The target is a GIY-YIG nuclease superfamily protein from Bacteroidota. The site is a helix with its flanking loops and neighbouring strand, and the binder is an antibody Fv.

Target sequence: MFTVYILYSHKFNQIYIGYTSDLPNRFLSHNELATKGHTIKYRPWVIAYTEEYQSKTEAIKRENYLKSTQGRKFARDIIQEKFDSPDG

Starting design: VH: QVQLVQSGAEVKKPGSSVKVSCKASGYSFTNDIFSWVRQAPGQGLEYLGYILAEIGIANYNDKFKGRVTITADKSTSTAYMELSSLRSEDTAVYYCARHIVLLTGNGIEVWGQGTMVTVSS VL: DVVMTQSPLSLPVTLGQPASISCRSSQSLVDEDEGISLYWFQQRPGQSPRRLIYKVSELDSGVPDRFSGSGSGTDFTLKISRVEAEDVGVYYCMQMKQSPWTFGQGTKLEIK

Modelled complex:
Amino acid sequence: MFTVYILYSHKFNQIYIGYTSDLPNRFLSHNELATKGHTIKYRPWVIAYTEEYQSKTEAIKRENYLKSTQGRKFARDIIQEKFDSPDG
Amino acid sequence: QVQLVQSGAEVKKPGSSVKVSCKASGYSFTNDIFSWVRQAPGQGLEYLGYILAEIGIANYNDKFKGRVTITADKSTSTAYMELSSLRSEDTAVYYCARHIVLLTGNGIEVWGQGTMVTVSS
Amino acid sequence: DVVMTQSPLSLPVTLGQPASISCRSSQSLVDEDEGISLYWFQQRPGQSPRRLIYKVSELDSGVPDRFSGSGSGTDFTLKISRVEAEDVGVYYCMQMKQSPWTFGQGTKLEIK
């Protein structure tokens, strides 16, 4: 089982798109434990969106789409919908 | 002060189930990872699994062959671990632990006090 | 599963002297994007475990700087520069590179 995920940094208005077979571990690494990589400088992150796939190949294909211009617009639309709530 | 308070000790018969609770206090229950670790008497530490509490995605140690279920309840800030089909070798102290992501960067790892589960006939 | 092997399993030390604990993983813990997923925990007698070091060498908050970690690939070391009475307990290495997260067997540190 593979999860394609979108992270959002409220502080820096940044998006990160990735996939993993172990989302809790990967999220912890992005937000706290990793000591290198570009996500460190935009901490903290929240999970904005997830999709699950049976195959790694399908997860990679979806990740690649989400990293495209059209995919990033989709990601921004999701973030606006989830986080522009007055209470939320 | 961030704390994890676990439910009390349990004595169980083989073949039954146990559900241990872990209540978090001192902050909001979001984007945290709760993990469950056990320690048999005089033995080392062993992960049961962990959960990303906000979205309910968990990962389990396959050693337990699906006997473990880890859940979280946002409304009560409580994580749960249920172990079914208990055996005498499941006698252990069960710990919950969590990682807390601080807005200023570095998170905090906090452990509960442990819950003794004794399985005997 | 990634097997974590500690040496020694029992470590008697004279107060004020250095201590060194070795940990070896059955496979490399290197992640090209995130660093090395190796951690050290301390469990004092009668207490819950406490994280000391994350990602090989980074001290957790509130951990004295007499503790240090080093290593790469499959071989890792925890060092205490001068052992104090409060350091008595069991020390575990742990990996978080792949599920399940696994601990070493533990090293019991005692004062001679």

All structures and binding outcomes here are computed, not measured. Numbering runs sequentially along each chain, and binder residues are marked heavy or light. Each variant is compared with the template, the best design so far.

## Light G35F

Is light G35F deleterious to binding? Yes, it is predicted to be. The CDR-L1 glycine only grazes target T35 and K36, and with phenylalanine the complex cannot be modelled reliably. A bulky ring may crowd these loops. The start remains the template.

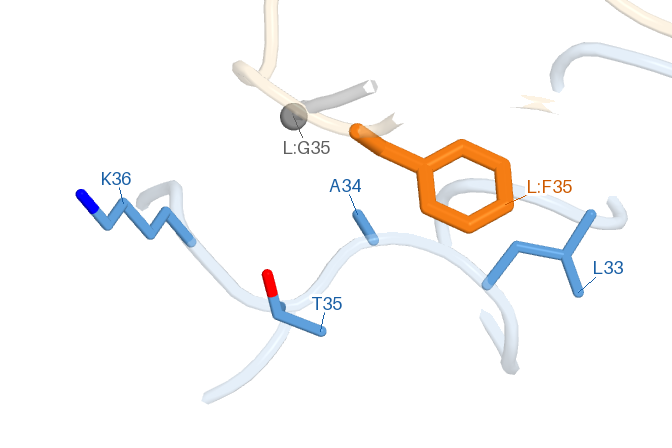
Light G35F, with the old residue in gray, the new in orange, and target L33, A34, T35 and K36 in blue. Throughout, dashed lines are the polar contacts of just the one model drawn; a bond that most other predictions lack is treated as absent in the text.

## Heavy I33H, light Y39W

Should heavy I33H with light Y39W be considered a gain-of-binding variant? No, predicted binding falls sharply. Heavy I33 rests against target P24 and L28, and light Y39 against target L33. The variant has no dependable placement. Polar histidine or larger tryptophan could disturb these nonpolar contacts, but their effects cannot be separated.

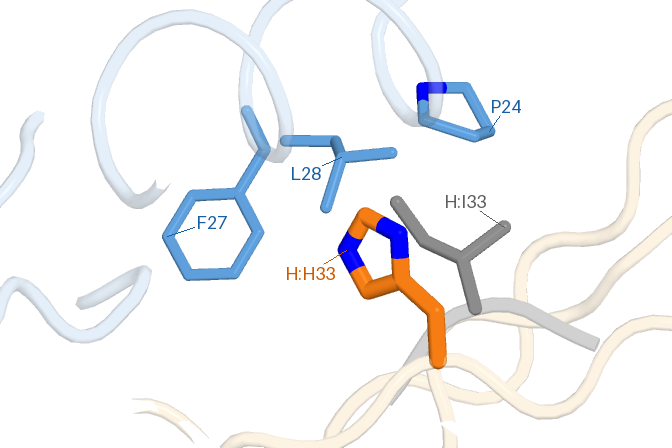
Heavy I33H beside target P24, F27 and L28.

## Light E34W and G35Y

How do light E34W and G35Y affect complex formation? It is predicted to be disfavoured. Light E34 forms a salt bridge with target R26, hydrogen-bonds to S29 and the T35 backbone, and touches A34. The new contacts are uncertain, but two adjacent aromatics probably overfill this largely polar spot.

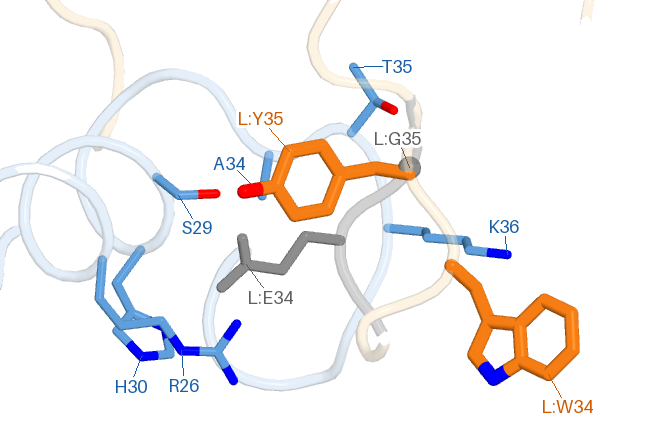
Light E34W and G35Y, laid onto the template's pose near target R26, S29 and T35.

## Light E34L

Does light E34L reduce binding? Yes, in the prediction it does. Leucine cannot make the glutamate's side-chain bonds to target R26 and S29, and no trustworthy arrangement emerges. A hydrophobic group seems ill suited to these polar neighbours.

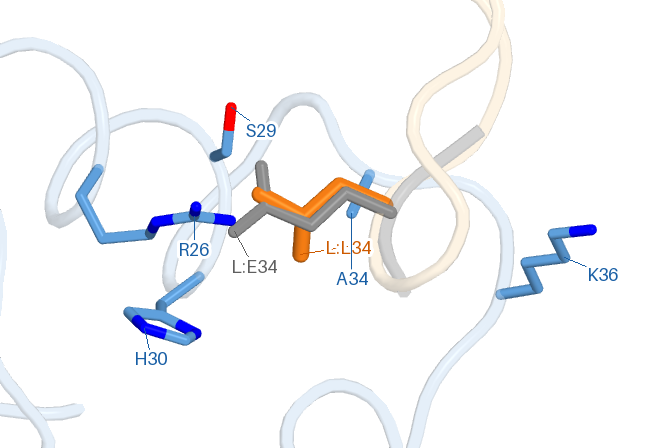
Light E34L near target R26, S29 and A34.

## Light K55W

Is light K55W deleterious? Yes, binding is expected to weaken. The CDR-L2 lysine lies along target L33 and T35, while the tryptophan's contacts cannot be established. A broad, rigid ring may not fit where a flexible chain does.

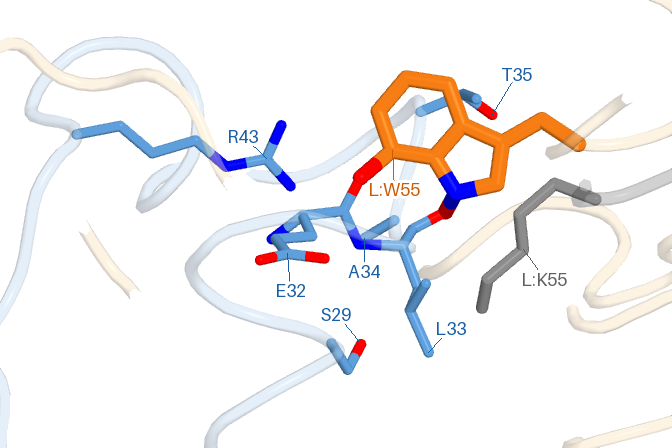
Light K55W with target E32, L33 and T35.

## Heavy I55V

Is heavy I55V a gain-of-binding variant? Yes, it is predicted to gain binding. In CDR-H2, valine keeps the isoleucine's contact with target I47 and adds T50. Heavy I57 reaches target T50 and E52, and heavy E54 forms a salt bridge with target K82, although some light-chain contacts with target L33 and T35 lapse. The shorter side chain may let the loop settle closer to the strand. This variant becomes the template.

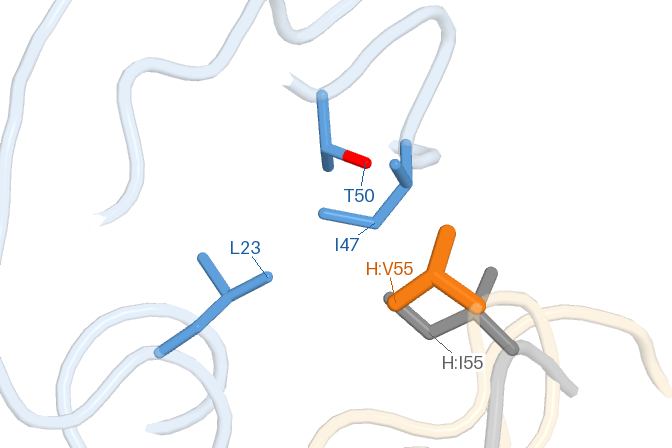
Heavy I55V beside target L23, I47 and T50.

## Heavy I33V and G107V

What do heavy I33V and G107V do to complex formation? It is predicted to be favoured. Heavy V33 still meets target P24 and L28. In CDR-H3, heavy V107 replaces the glycine's backbone hydrogen bond to target E32 with packing against N31 and E32.

Heavy N59 gains a hydrogen bond to target D22, and light Y54 meets target E32. Heavy H99 loses its bond to that glutamate, and heavy L103 leaves target P44. Added packing may outweigh these losses, though neither mutation can be credited alone. Both enter the template.

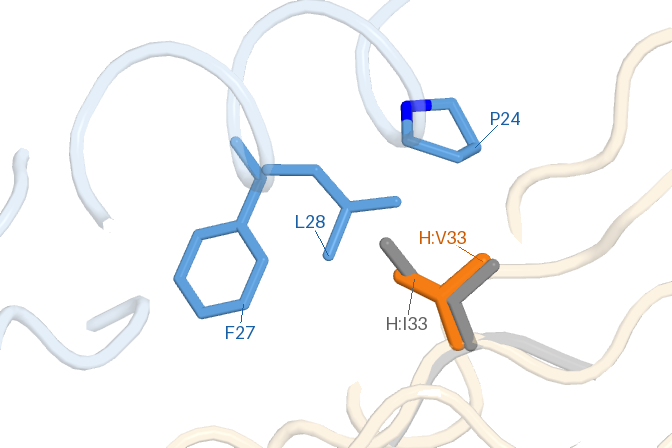
Heavy I33V with target P24, F27 and L28.

## Heavy L52I

Does heavy L52I reduce binding? Yes, computed binding drops. Both residues nestle among target L23, P24, F27 and I47, so the contacts do not explain the loss. Branching nearer the backbone may suit this hydrophobic patch less well.

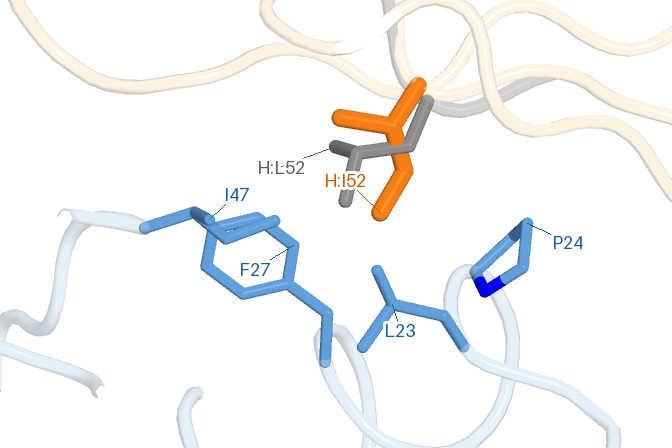
Heavy L52I among target L23, P24, F27 and I47.

## Heavy H99T, light G35Y

Is heavy H99T with light G35Y deleterious? Yes, predicted binding weakens. Threonine keeps the histidine's contact with target L28. Light G35's backbone bond to target L33 gives way to a tyrosine that bonds to S29 and leans on L33 and A34. Light E34 loses target R26 and S29, and heavy V107 loses target N31. The tyrosine may displace its neighbour, but either mutation could be responsible.

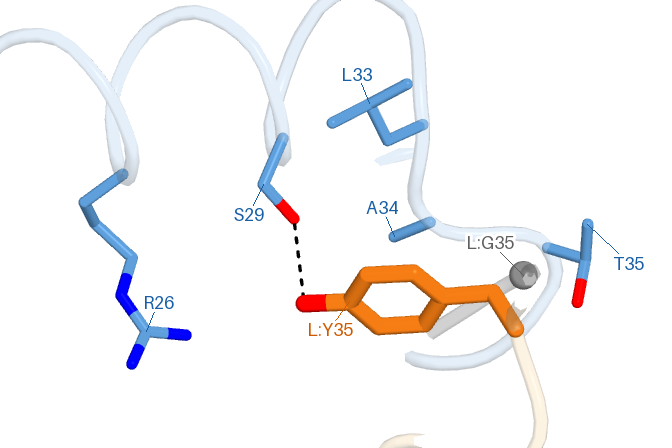
Light G35Y near target R26, S29, L33 and A34.

## Heavy A53P, light E34G

Does heavy A53P with light E34G count as a gain of binding? No, the pair is predicted to be neutral. Heavy position 53 makes no lasting contact before or after. Light G34 gives up target R26, S29 and A34 but bonds through its backbone to T35. Light D33 takes over the salt bridge to target R26, which may compensate. The template is unchanged.

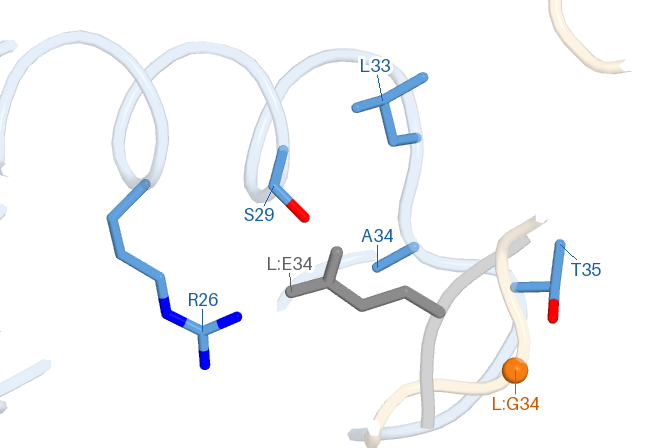
Light E34G beside target R26, S29 and T35.

## Light E34Q

How does light E34Q affect complex formation? It is predicted to leave it about the same. Glutamine keeps the hydrogen bond to target S29 but loses the R26 salt bridge and the A34 contact. The charge therefore appears dispensable in this template, which nonetheless retains glutamate.

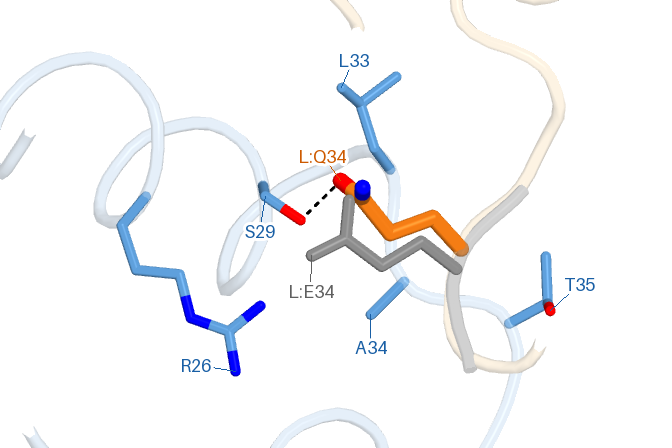
Light E34Q with target R26, S29 and A34.

## Heavy L52R and N59K

Do heavy L52R and N59K reduce binding? Yes, the predicted loss is large. Heavy L52 occupies the hydrophobic patch around target F27, and heavy N59 hydrogen-bonds to target D22. The variant cannot be placed with confidence. Burying arginine's charge is a plausible cause, though the lysine may contribute.

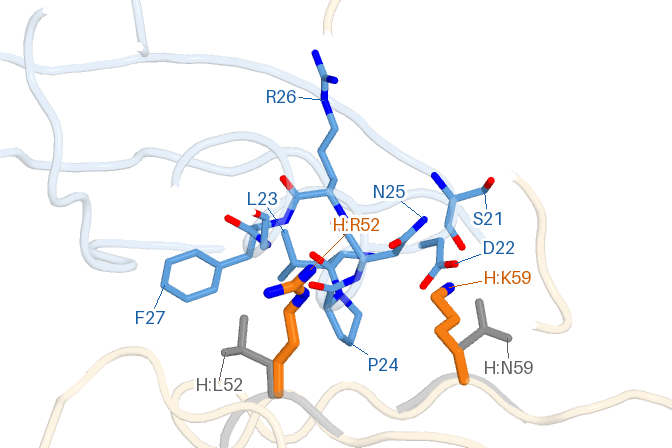
Heavy L52R and N59K, laid onto the template's pose near target D22, L23, P24 and F27.

## Light E34G and W101I

Are light E34G and W101I deleterious together? No, they are predicted to be neutral. Light W101 in CDR-L3 bonds to target N25 and touches L28, whereas isoleucine holds no steady contact. Heavy N59 also loses its bond to target D22. Possibly offsetting this, light D33 again replaces light E34 at target R26, light G34 bonds to target T35, and heavy V55 regains target I47. Neither mutation is kept.

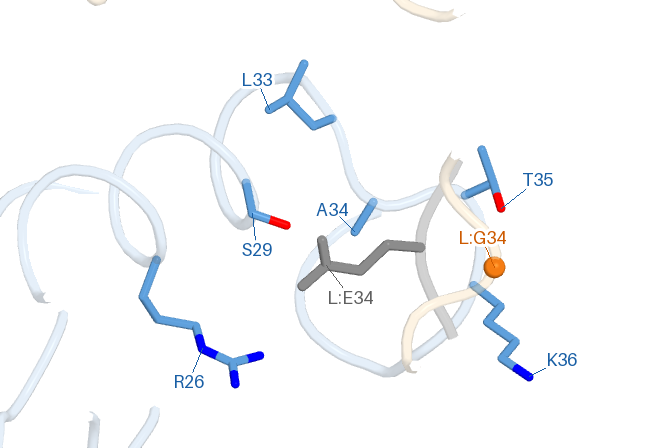
Light E34G near target R26, A34 and T35.

## Light M96R

Should light M96R be considered a gain-of-binding variant? Yes, modelled binding improves. Both CDR-L3 residues bond to target N25 through the backbone, so direct contacts do not explain the gain. Light Y39 acquires a hydrogen bond to target E32 as light K55 loses one to that residue's backbone, suggesting an indirect effect. The arginine joins the template.

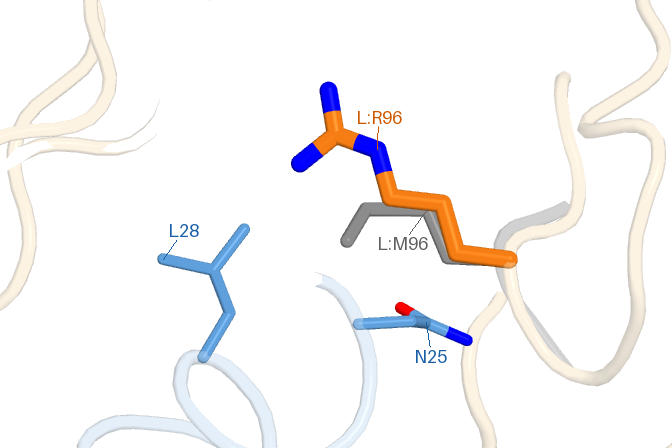
Light M96R beside target N25 and L28.

## Light D33T

What does light D33T do to complex formation? Essentially no change is predicted. The aspartate's backbone hydrogen-bonds to target T35, while threonine only brushes A34, T35 and K36. These bonds seem to add little net stability. The template stays.

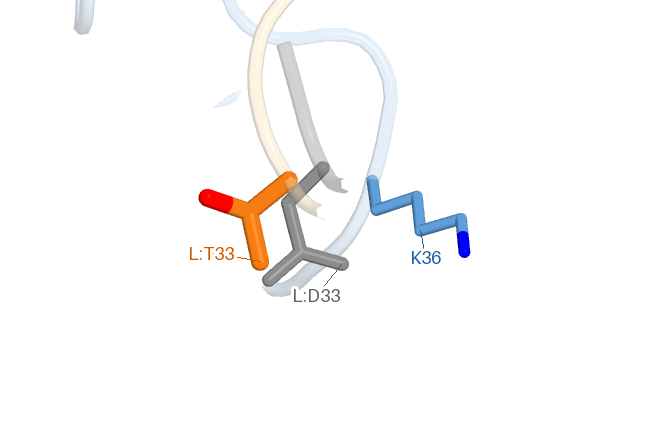
Light D33T near target K36.

## Light G35D

Does light G35D reduce binding? No, predicted binding holds. Instead of the glycine's backbone bond to target L33, aspartate lies against L33, A34 and T35 and hydrogen-bonds to T35. Light E34 loses target R26, S29 and A34, while light D33 picks up the salt bridge. The loop apparently trades one set of polar contacts for a comparable one. The mutation is not carried forward.

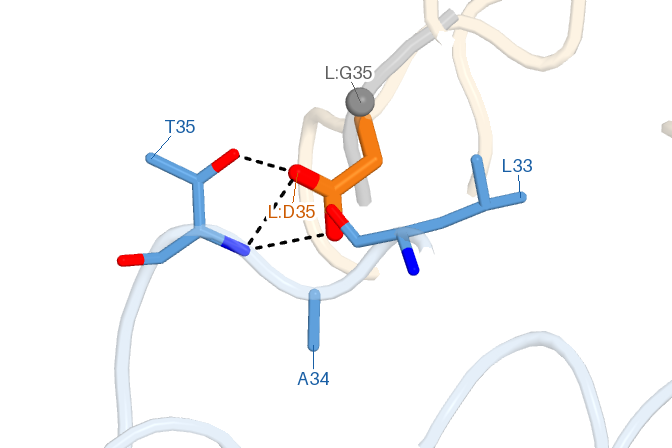
Light G35D with target L33, A34 and T35.

## Heavy Y50S and H99M

Are heavy Y50S and H99M deleterious together? Yes, binding is expected to fall. Heavy Y50 hydrogen-bonds to target D22 and covers P24 and N25, whereas serine reaches only P24. Methionine preserves the histidine's contact with target L28. The missing ring is the visible loss, but the two effects are not isolated.

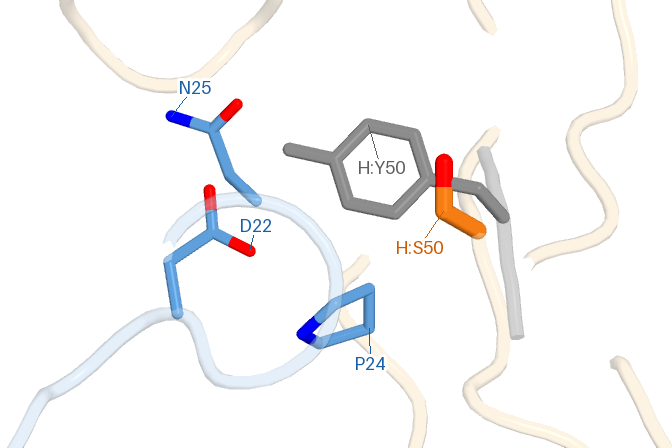
Heavy Y50S beside target D22, P24 and N25.

## Heavy N31I, light Y39H

Is heavy N31I with light Y39H a gain-of-binding variant? No, it is predicted to lose binding. Heavy I31 keeps target V46 but loses the asparagine's F27 contact and its bond to the I47 backbone. Light H39 loses the tyrosine's bond to target E32 and merely skims L33, although light K55 regains the target E32 backbone. Either lost hydrogen bond could matter.

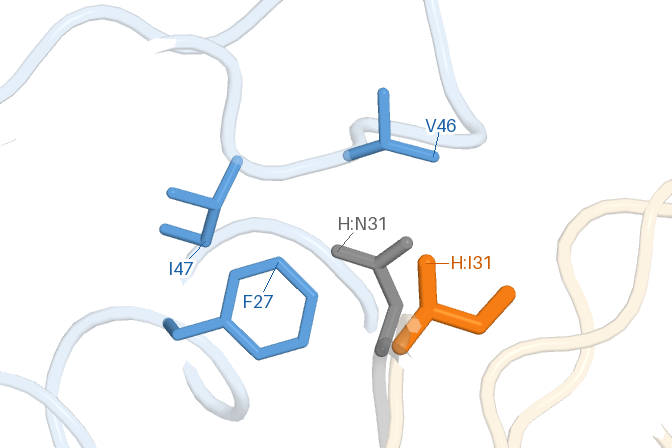
Heavy N31I with target F27, V46 and I47.

## What the target wants

The best design is the light M96R variant, which also carries heavy I33V, I55V and G107V. It is predicted to bind far better than the start, with a confidently modelled interface.

Final design: VH: QVQLVQSGAEVKKPGSSVKVSCKASGYSFTNDVFSWVRQAPGQGLEYLGYILAEVGIANYNDKFKGRVTITADKSTSTAYMELSSLRSEDTAVYYCARHIVLLTGNVIEVWGQGTMVTVSS VL: DVVMTQSPLSLPVTLGQPASISCRSSQSLVDEDEGISLYWFQQRPGQSPRRLIYKVSELDSGVPDRFSGSGSGTDFTLKISRVEAEDVGVYYCMQRKQSPWTFGQGTKLEIK

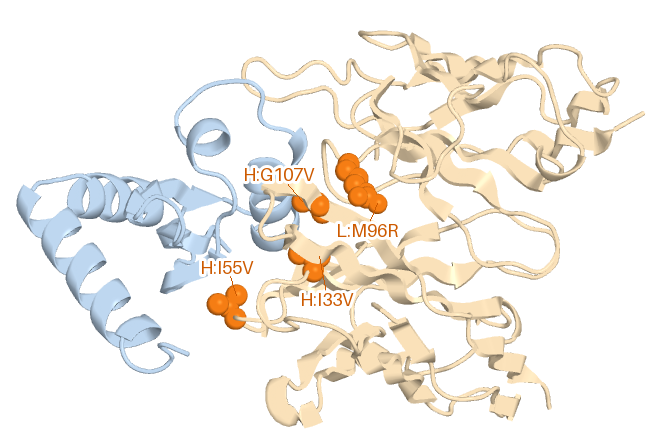
The final complex, with the target pale blue, the binder pale orange, and side chains changed from the start as orange spheres.

The predictions favour closely fitted nonpolar side chains: leucine at heavy 52 against target L23, P24, F27 and I47, valine at heavy 55 beside target T50, and, as a pair, valines at heavy 33 and 107 along the helix. They also favour arginine at light 96 and lysine over tryptophan at light 55. Paired mutations suggest keeping heavy Y50 for target D22, heavy N31 for the target I47 backbone, and light Y39 for target E32.

Light positions 33 to 35 tolerate several small or polar residues, and either light D33 or light E34 can pair with target R26. The predictions disfavour leucine or aromatics at light 34, aromatics at light 35, and even isoleucine at heavy 52. The largest predicted losses come from positive charges at heavy 52 and 59 together, and from heavy I33H combined with light Y39W.